A lone histidine sits among leucines, valines and phenylalanines at this site on an RRM domain-containing protein from Osteoglossocephalai. Facing it is an 86-residue minibinder.

Target: MNSNTHVIQVTNVSPSTTSEQMRTLFGFLGTIEELKLFPPDDSPLPVTSRVCFVKFLEAESVGVSQHLTNTVFVDRALIVVPFAEAKQPARVACS

Starting binder: MPKLGKYERIIIEAAEEELSEEELEEVFRILEEKGQNFQEMIKKFEGLSKKQAKRLLKAYFVAFSEFNPELKKMGRVFKKALKLLQ

Computed backbone of the complex, before any changes:
């Protein structure tokens, strides 16, 4: 692991995927402290994909989770990357 | 593939034990249809510790067995690989 983050960002998630399905899959890669799926399970928003953030108890789980990139889950291949926690707002455009 | 890692060899052995040649051709076709490649999937196990490999195999087993109806046979492969890894 070349990062101190405990969080992954999972993109290209099927719009029919639920937070429980994501928890089932990523729970095998490590103990999950927090999981957020956007839009949430009960959202009426018509989207073409969802984004999921998973916070693991152990940072080691982030590295293993990245290997699920390009794994088809439900109907499309996941993209899994480390996500910087509250270190600084680098992913938010400088405003 | 002359230089296969330990886990790649185990997964290939599991595939050959669990699936016929016809079944292997079928699942590889479905994987490619969905934008995946079996060799690329198993290459991702290169360099993993045993603990990490077991976790990834379990995740693949569940992903294919429960969430990819057309690829359930790949789930059997990863389940067998878990047994062989022990």
């Amino acid at each position: 692991m070349n990062s101190n983050t405990h969080v992954i960002q999972v993109t290209n998630v099927s719009p029919s995927t639920t937070s429980e399905q994501m928890r089932t899959l990523f729970g095998f890669l490590g103990t999950i402290e927090e999981l957020k799926l956007f839009p949430p399970d009960d959202s009426p928003l018509p989207v073409t994909s969802r984004v999921c953030f998973v916070k693991f108890l152990e940072a080691e789980s982030v590295g293993v989770s990245q290997h699920l990139t390009n794994t088809v889950f439900v109907d499309r291949a996941l993209i899994v990357v480390p996500f910087a926690e509250a270190k600084q707002p680098a992913r938010v455009a400088c405003s | 593939m002359p230089k296969l890692g330990k886990y790649e060899r185990i997964i290939i052995e599991a595939a050959e034990e669990e699936l016929s040649e016809e079944e292997l051709e079928e699942v590889f076709r479905i994987l490619e249809e969905k934008g995946q490649n079996f060799q690329e999937m198993i290459k991702k196990f290169e360099g993993l510790s045993k603990k990490q490999a077991k976790r990834l195999l379990k995740a693949y087993f569940v992903a294919f067995s429960e969430f990819n109806p057309e690829l359930k046979k790949m789930g059997r492969v990863f389940k067998k690989a878990l047994k062989l890894l022990q």

The histidine, His67, lies in a target helix, followed by a strand spanning Asn70 to Phe73. Each design makes replacements in the parent sequence, the best binder so far. Every structure and effect on binding described here is computed, not measured.

## Design 1: Around the histidine

What do L48R, Q52I and L56F do together?

Result: The design ranks far lower. In the parent, the binder's Leu48 and Leu56 rest against target His67, and its Gln52 meets target Val64. The variant has no reliable pose, so the cause stays open.

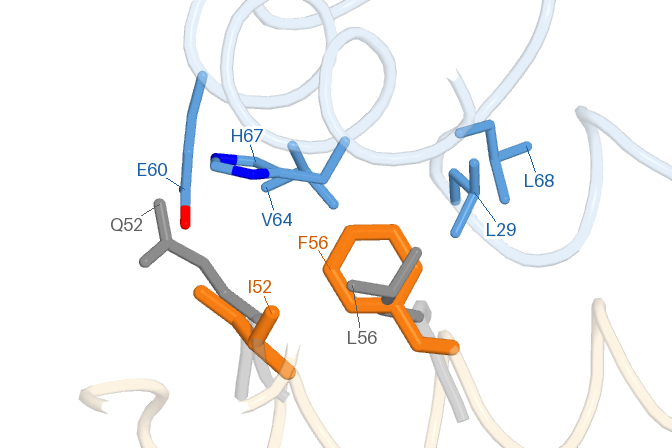
L56F and Q52I near target Val64, His67 and Leu68, with old side chains gray, new ones orange and target residues blue. These views use one predicted model apiece and draw its polar contacts as dashes; the text follows the consensus of the predictions, so the two can differ.

## Design 2: Proline in helix 4

How does R55P fare?

Result: It is predicted to bind more weakly. Binder Arg55 lies against target Phe28 and Leu29, hydrogen bonding to the latter's backbone. Proline cannot donate that bond and may distort the helix, though the model settles on no pose.

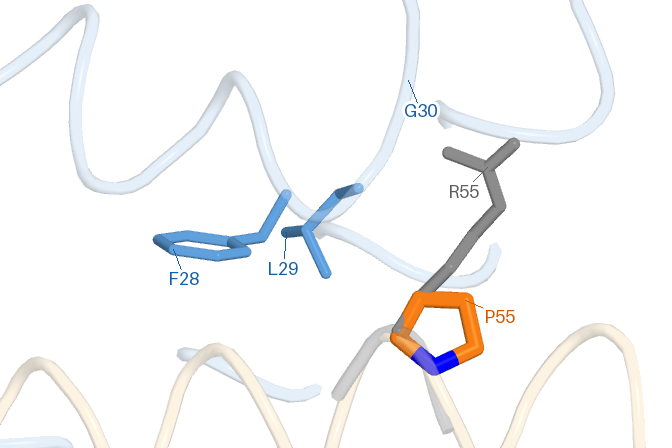
R55P beside target Phe28, Leu29 and Gly30.

## Design 3: One hydroxyl

What happens when Y60F removes a hydroxyl from helix 4?

Result: The design comes out ahead in the prediction and becomes the parent. The ring loses its hydrogen bond to the target's His67 backbone but stays against Leu68 and Thr71, while binder Arg55 gains a bond to target Phe28's backbone. Burying the hydroxyl may have cost more than its bond returned.

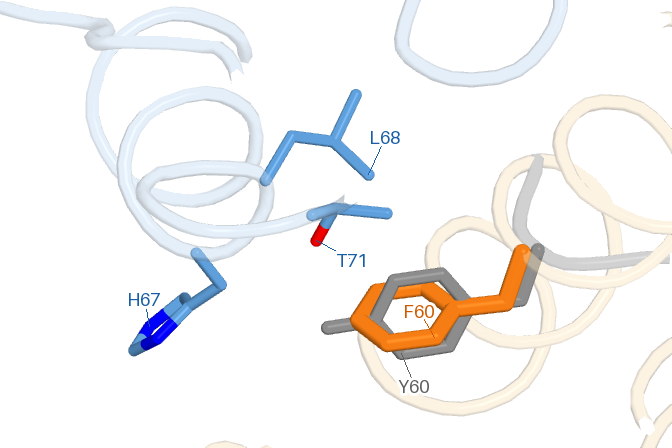
Y60F with target His67, Leu68 and Thr71.

## Design 4: A charge in the loop

Can the binder's loop take Q36E?

Result: This replacement is predicted to destabilize the complex greatly. Binder Gln36 hydrogen bonds to the backbone of target Asn70 and Val72, whereas glutamate only grazes the strand. The missing amide donor may matter here.

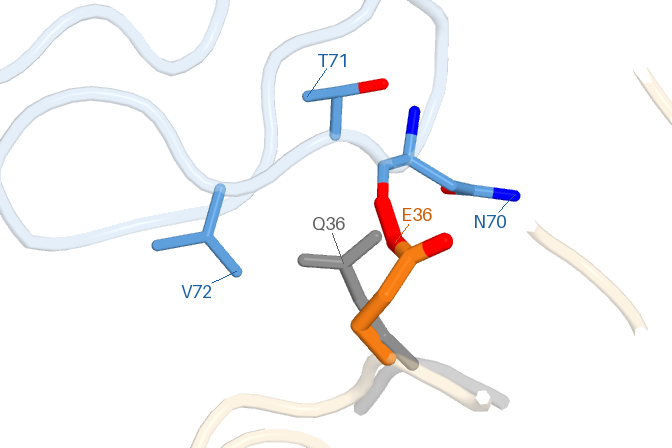
Q36E beside target Asn70, Thr71 and Val72.

## Design 5: Along the strand

What if Q36E comes with F64Y and N68S?

Result: The combination ranks higher, and all three carry forward. Binder Glu36 now lies along the strand, bonding to target Val72's backbone. Ser68 bonds to target Val74's backbone, which asparagine hardly reached, while Tyr64 has less contact with target Thr71 than phenylalanine did. Glutamate's effect evidently depends on its neighbors, but no single replacement can take the credit.

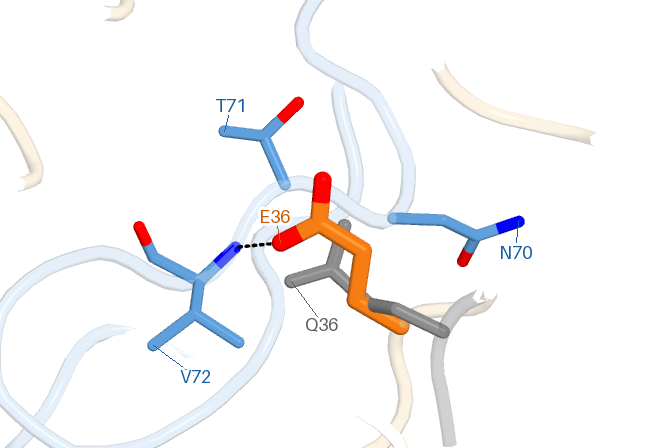
Q36E in this combination, with target Asn70, Thr71 and Val72.

## Design 6: Three helix positions

How do Q52R, A59D and F67L affect helix 4?

Result: The design falls far behind in the prediction, with no dependable pose. The parent's Gln52 touches target Val64, its Ala59 meets Leu68, and its Phe67 covers Gln21, Thr24 and Phe73. Aspartate against a leucine is a plausible liability, but it is not tested alone.

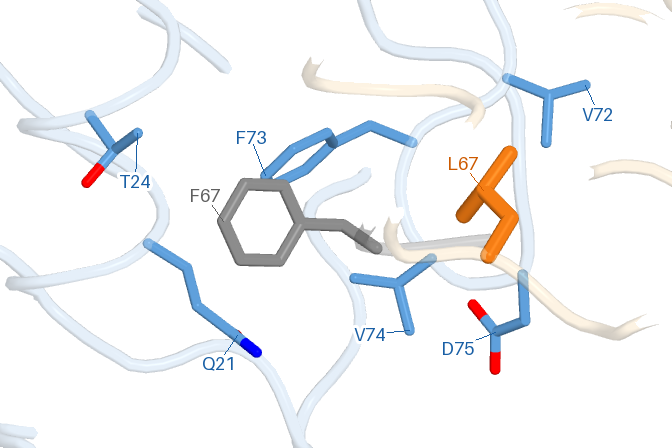
F67L laid onto the parent's pose, near target Gln21, Thr24 and Phe73.

## Design 7: A ring at position 56

What does L56Y do?

Result: It ranks worse. Tyrosine adds hydrogen bonds to target Val64 and His67 but gives up leucine's contact with target Leu68. The binder's Leu48 and Gln52 also lose contacts, suggesting the ring disturbs the local fit.

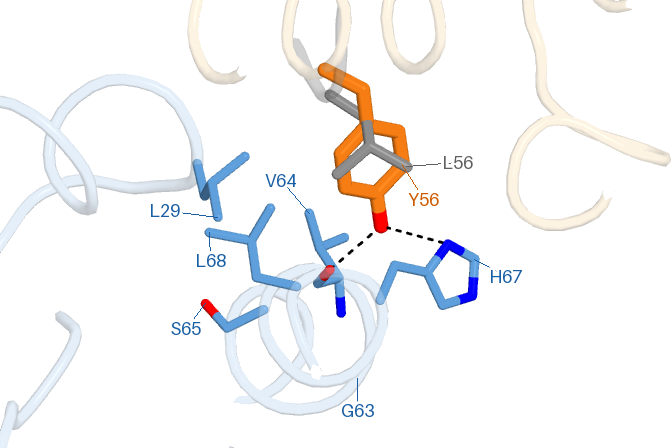
L56Y among target Leu29, Val64, His67 and Leu68.

## Design 8: Alanine to tryptophan

How does A59W change the fit of helix 4?

Result: The design is predicted to bind more tightly and becomes the parent. Alanine touched only target Leu68, while tryptophan also reaches Leu25, Phe26, Leu29, Thr71, Phe73 and Leu78. It appears to fill a hydrophobic pocket between the target's helices and strands.

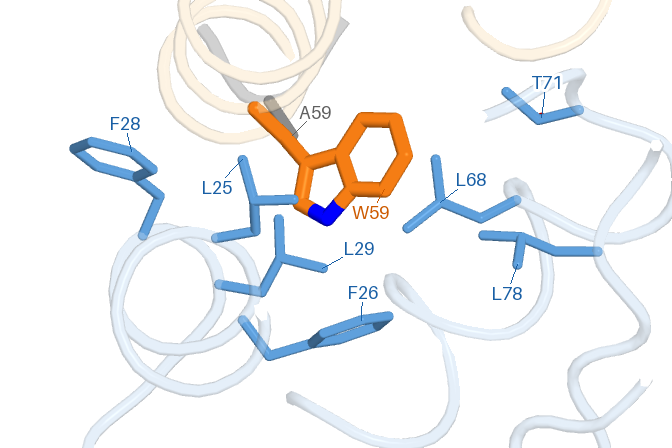
A59W among target Leu25, Phe26, Leu29, Leu68, Thr71 and Leu78.

## Design 9: Methionine in helix 3

What follows from K44M?

Result: The ranking is much worse. Binder Lys44 hydrogen bonds to target Thr71 and the Thr69 backbone, and through its own backbone to His67. Methionine merely leans on His67, and its nonpolar tip cannot replace the amine.

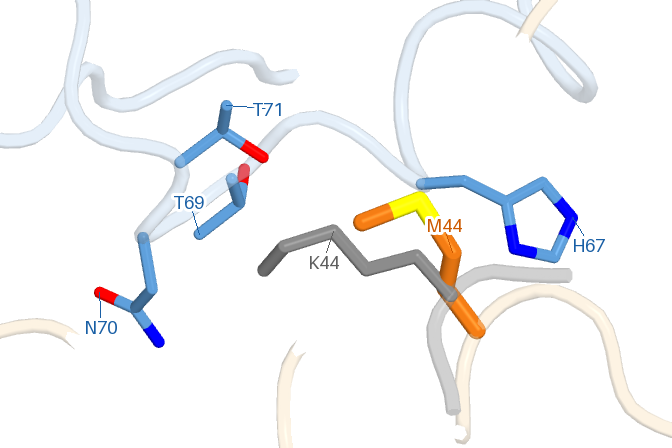
K44M near target His67, Thr69 and Thr71.

## Design 10: A larger aromatic

Does F67W make a difference?

Result: The prediction is about level, so the parent stays. Tryptophan keeps phenylalanine's contacts with target Gln21, Leu25 and Phe73 and adds Thr24, while binder Lys44 loses its bond to target Thr71. Either ring seems to fit.

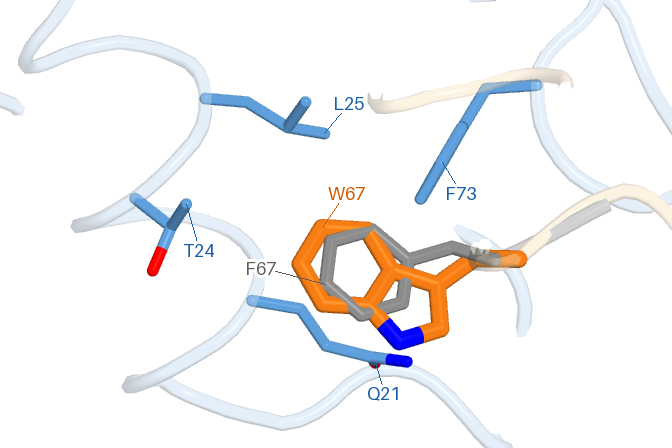
F67W with target Gln21, Thr24, Leu25 and Phe73.

## Design 11: Alanine to leucine

What is the effect of A63L, one turn from binder Trp59?

Result: It comes out behind in the prediction. Leucine touches target Leu25 and Phe73, as alanine did, but binder Trp59 loses Phe73 and binder Tyr64 loses the hold it now has on target Val72. Crowding probably outweighs new salt bridges to target Glu58.

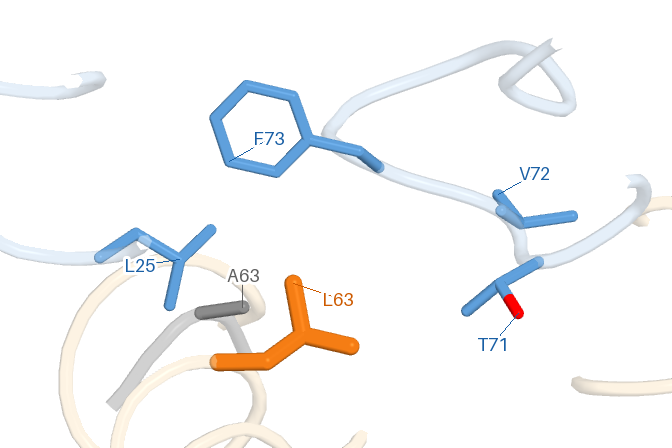
A63L beside target Leu25, Val72 and Phe73.

## Design 12: Threonine at position 56

How does L56T compare?

Result: Predicted binding is much weaker. Leucine sits against target Leu68, which the shorter, polar threonine scarcely reaches, and binder Trp59 loses target Phe73. Together with L56Y, this suggests leucine's size and shape suit the spot.

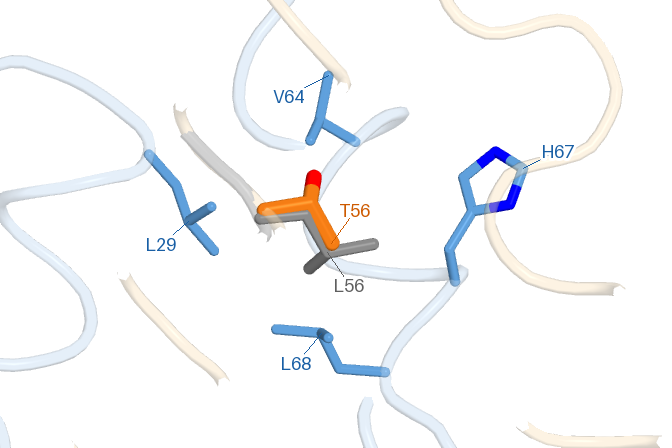
L56T near target Leu29, Val64 and Leu68.

## Design 13: Glycine in helix 3

What does K44G do?

Result: The design ranks lower. Glycine keeps the backbone bond to target His67 but loses those to Thr69 and Thr71, as methionine did. Both outcomes point to lysine's polar tip.

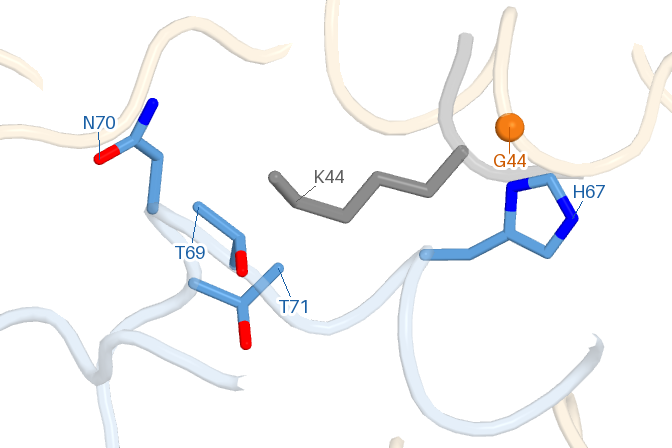
K44G near target His67, Thr69 and Thr71.

## Design 14: Helix 4 and the following loop

What do Q52E, W59A and L71F do together?

Result: They are predicted to destabilize the complex substantially. Binder Glu52 still meets target Val64, and Phe71 gains firmer contact than leucine with target Val72, but Ala59 retains only Leu29 and Leu68 from the target's pocket. Given design 8, losing tryptophan is the likeliest cause.

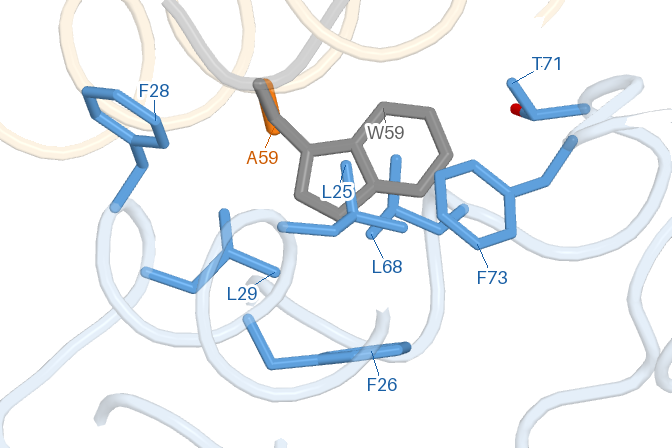
W59A among target Leu25, Phe26, Leu29, Leu68 and Phe73.

## Design 15: Charges and a hydroxyl

How do K34D, F60Y and F67K fare?

Result: The design ranks far worse. Binder Asp34 loses lysine's contact with target Asp75, perhaps through repulsion, and hardly touches Val72. Binder Lys67 leaves the target's Gln21, Leu25 and Phe73, where the ring sat. Tyr60 gains a bond to target Thr71, but the three effects cannot be separated.

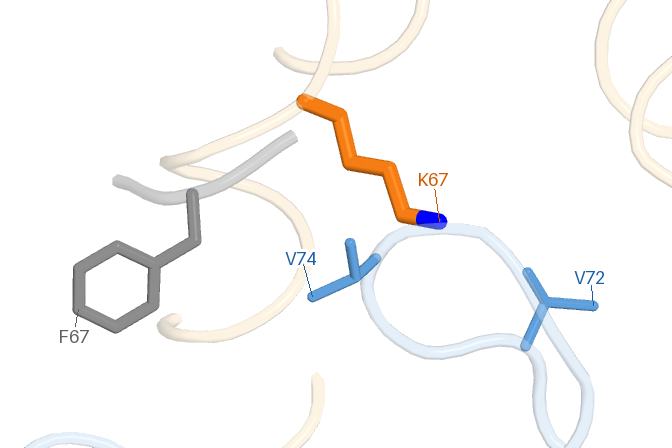
F67K near target Val72 and Val74, with the old binder laid onto the new pose.

## Design 16: Along one helix

What about K58I, V62G and Y64K?

Result: This set lands far behind in the prediction. The parent's Lys58 and Val62 cover target Phe28, and its Tyr64 holds target Val72. Glycine may both remove packing and loosen the helix, but the pose is too uncertain to tell.

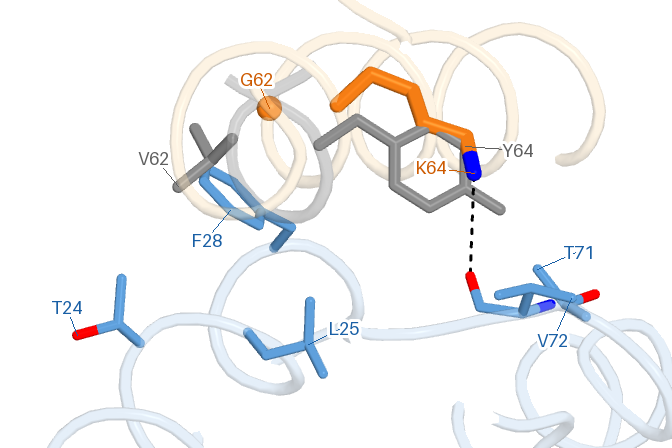
V62G and Y64K near target Leu25, Phe28 and Val72.

## Design 17: Both ends of helix 4

What happens with L48I, L56H and F67R?

Result: The design ranks much lower, and its pose shifts. Binder Ile48 barely reaches target His67, while His56 keeps the contact with target Leu68. Arg67 abandons the ring's patch for target Val72, echoing lysine, though neither charge is tested alone.

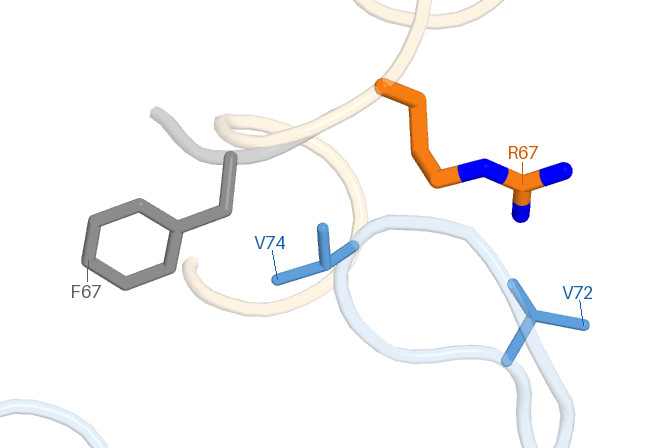
F67R near target Val72 and Val74, with the old binder laid onto the new pose.

## What this target wants

The best binder is design 8, carrying Q36E, A59W, Y60F, F64Y and N68S. It ranks far higher than the start, with a confidently predicted interface.

Final binder: MPKLGKYERIIIEAAEEELSEEELEEVFRILEEKGENFQEMIKKFEGLSKKQAKRLLKWFFVAYSEFSPELKKMGRVFKKALKLLQ

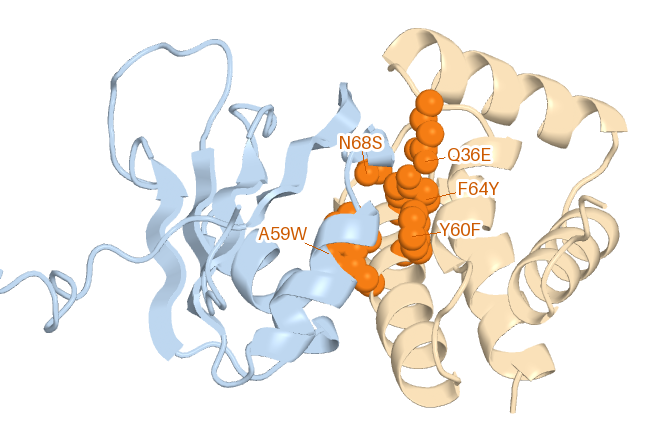
The final complex, with the target pale blue, the binder pale orange and side chains that differ from the start as orange spheres.

The predictions favor a hydrophobic face on binder helix 4: tryptophan at 59 in the target's leucine and phenylalanine pocket, phenylalanine at 60 and leucine at 56 against target Leu68, a small alanine at 63, and an aromatic ring at 67 over target Leu25 and Phe73.

Around that face, they favor polar groups that reach the target's backbone. Binder Lys44 bonds to Thr69 and Arg55 to Leu29, while the binder's Glu36, Tyr64 and Ser68, supported only as a set, engage Val72 and Val74.

They disfavor proline at 55, extra bulk at 63, tyrosine or threonine at 56, losing the amine at 44 and, less certainly, charges on the hydrophobic face. Added hydrogen bonds are not favored when they come at the expense of packing.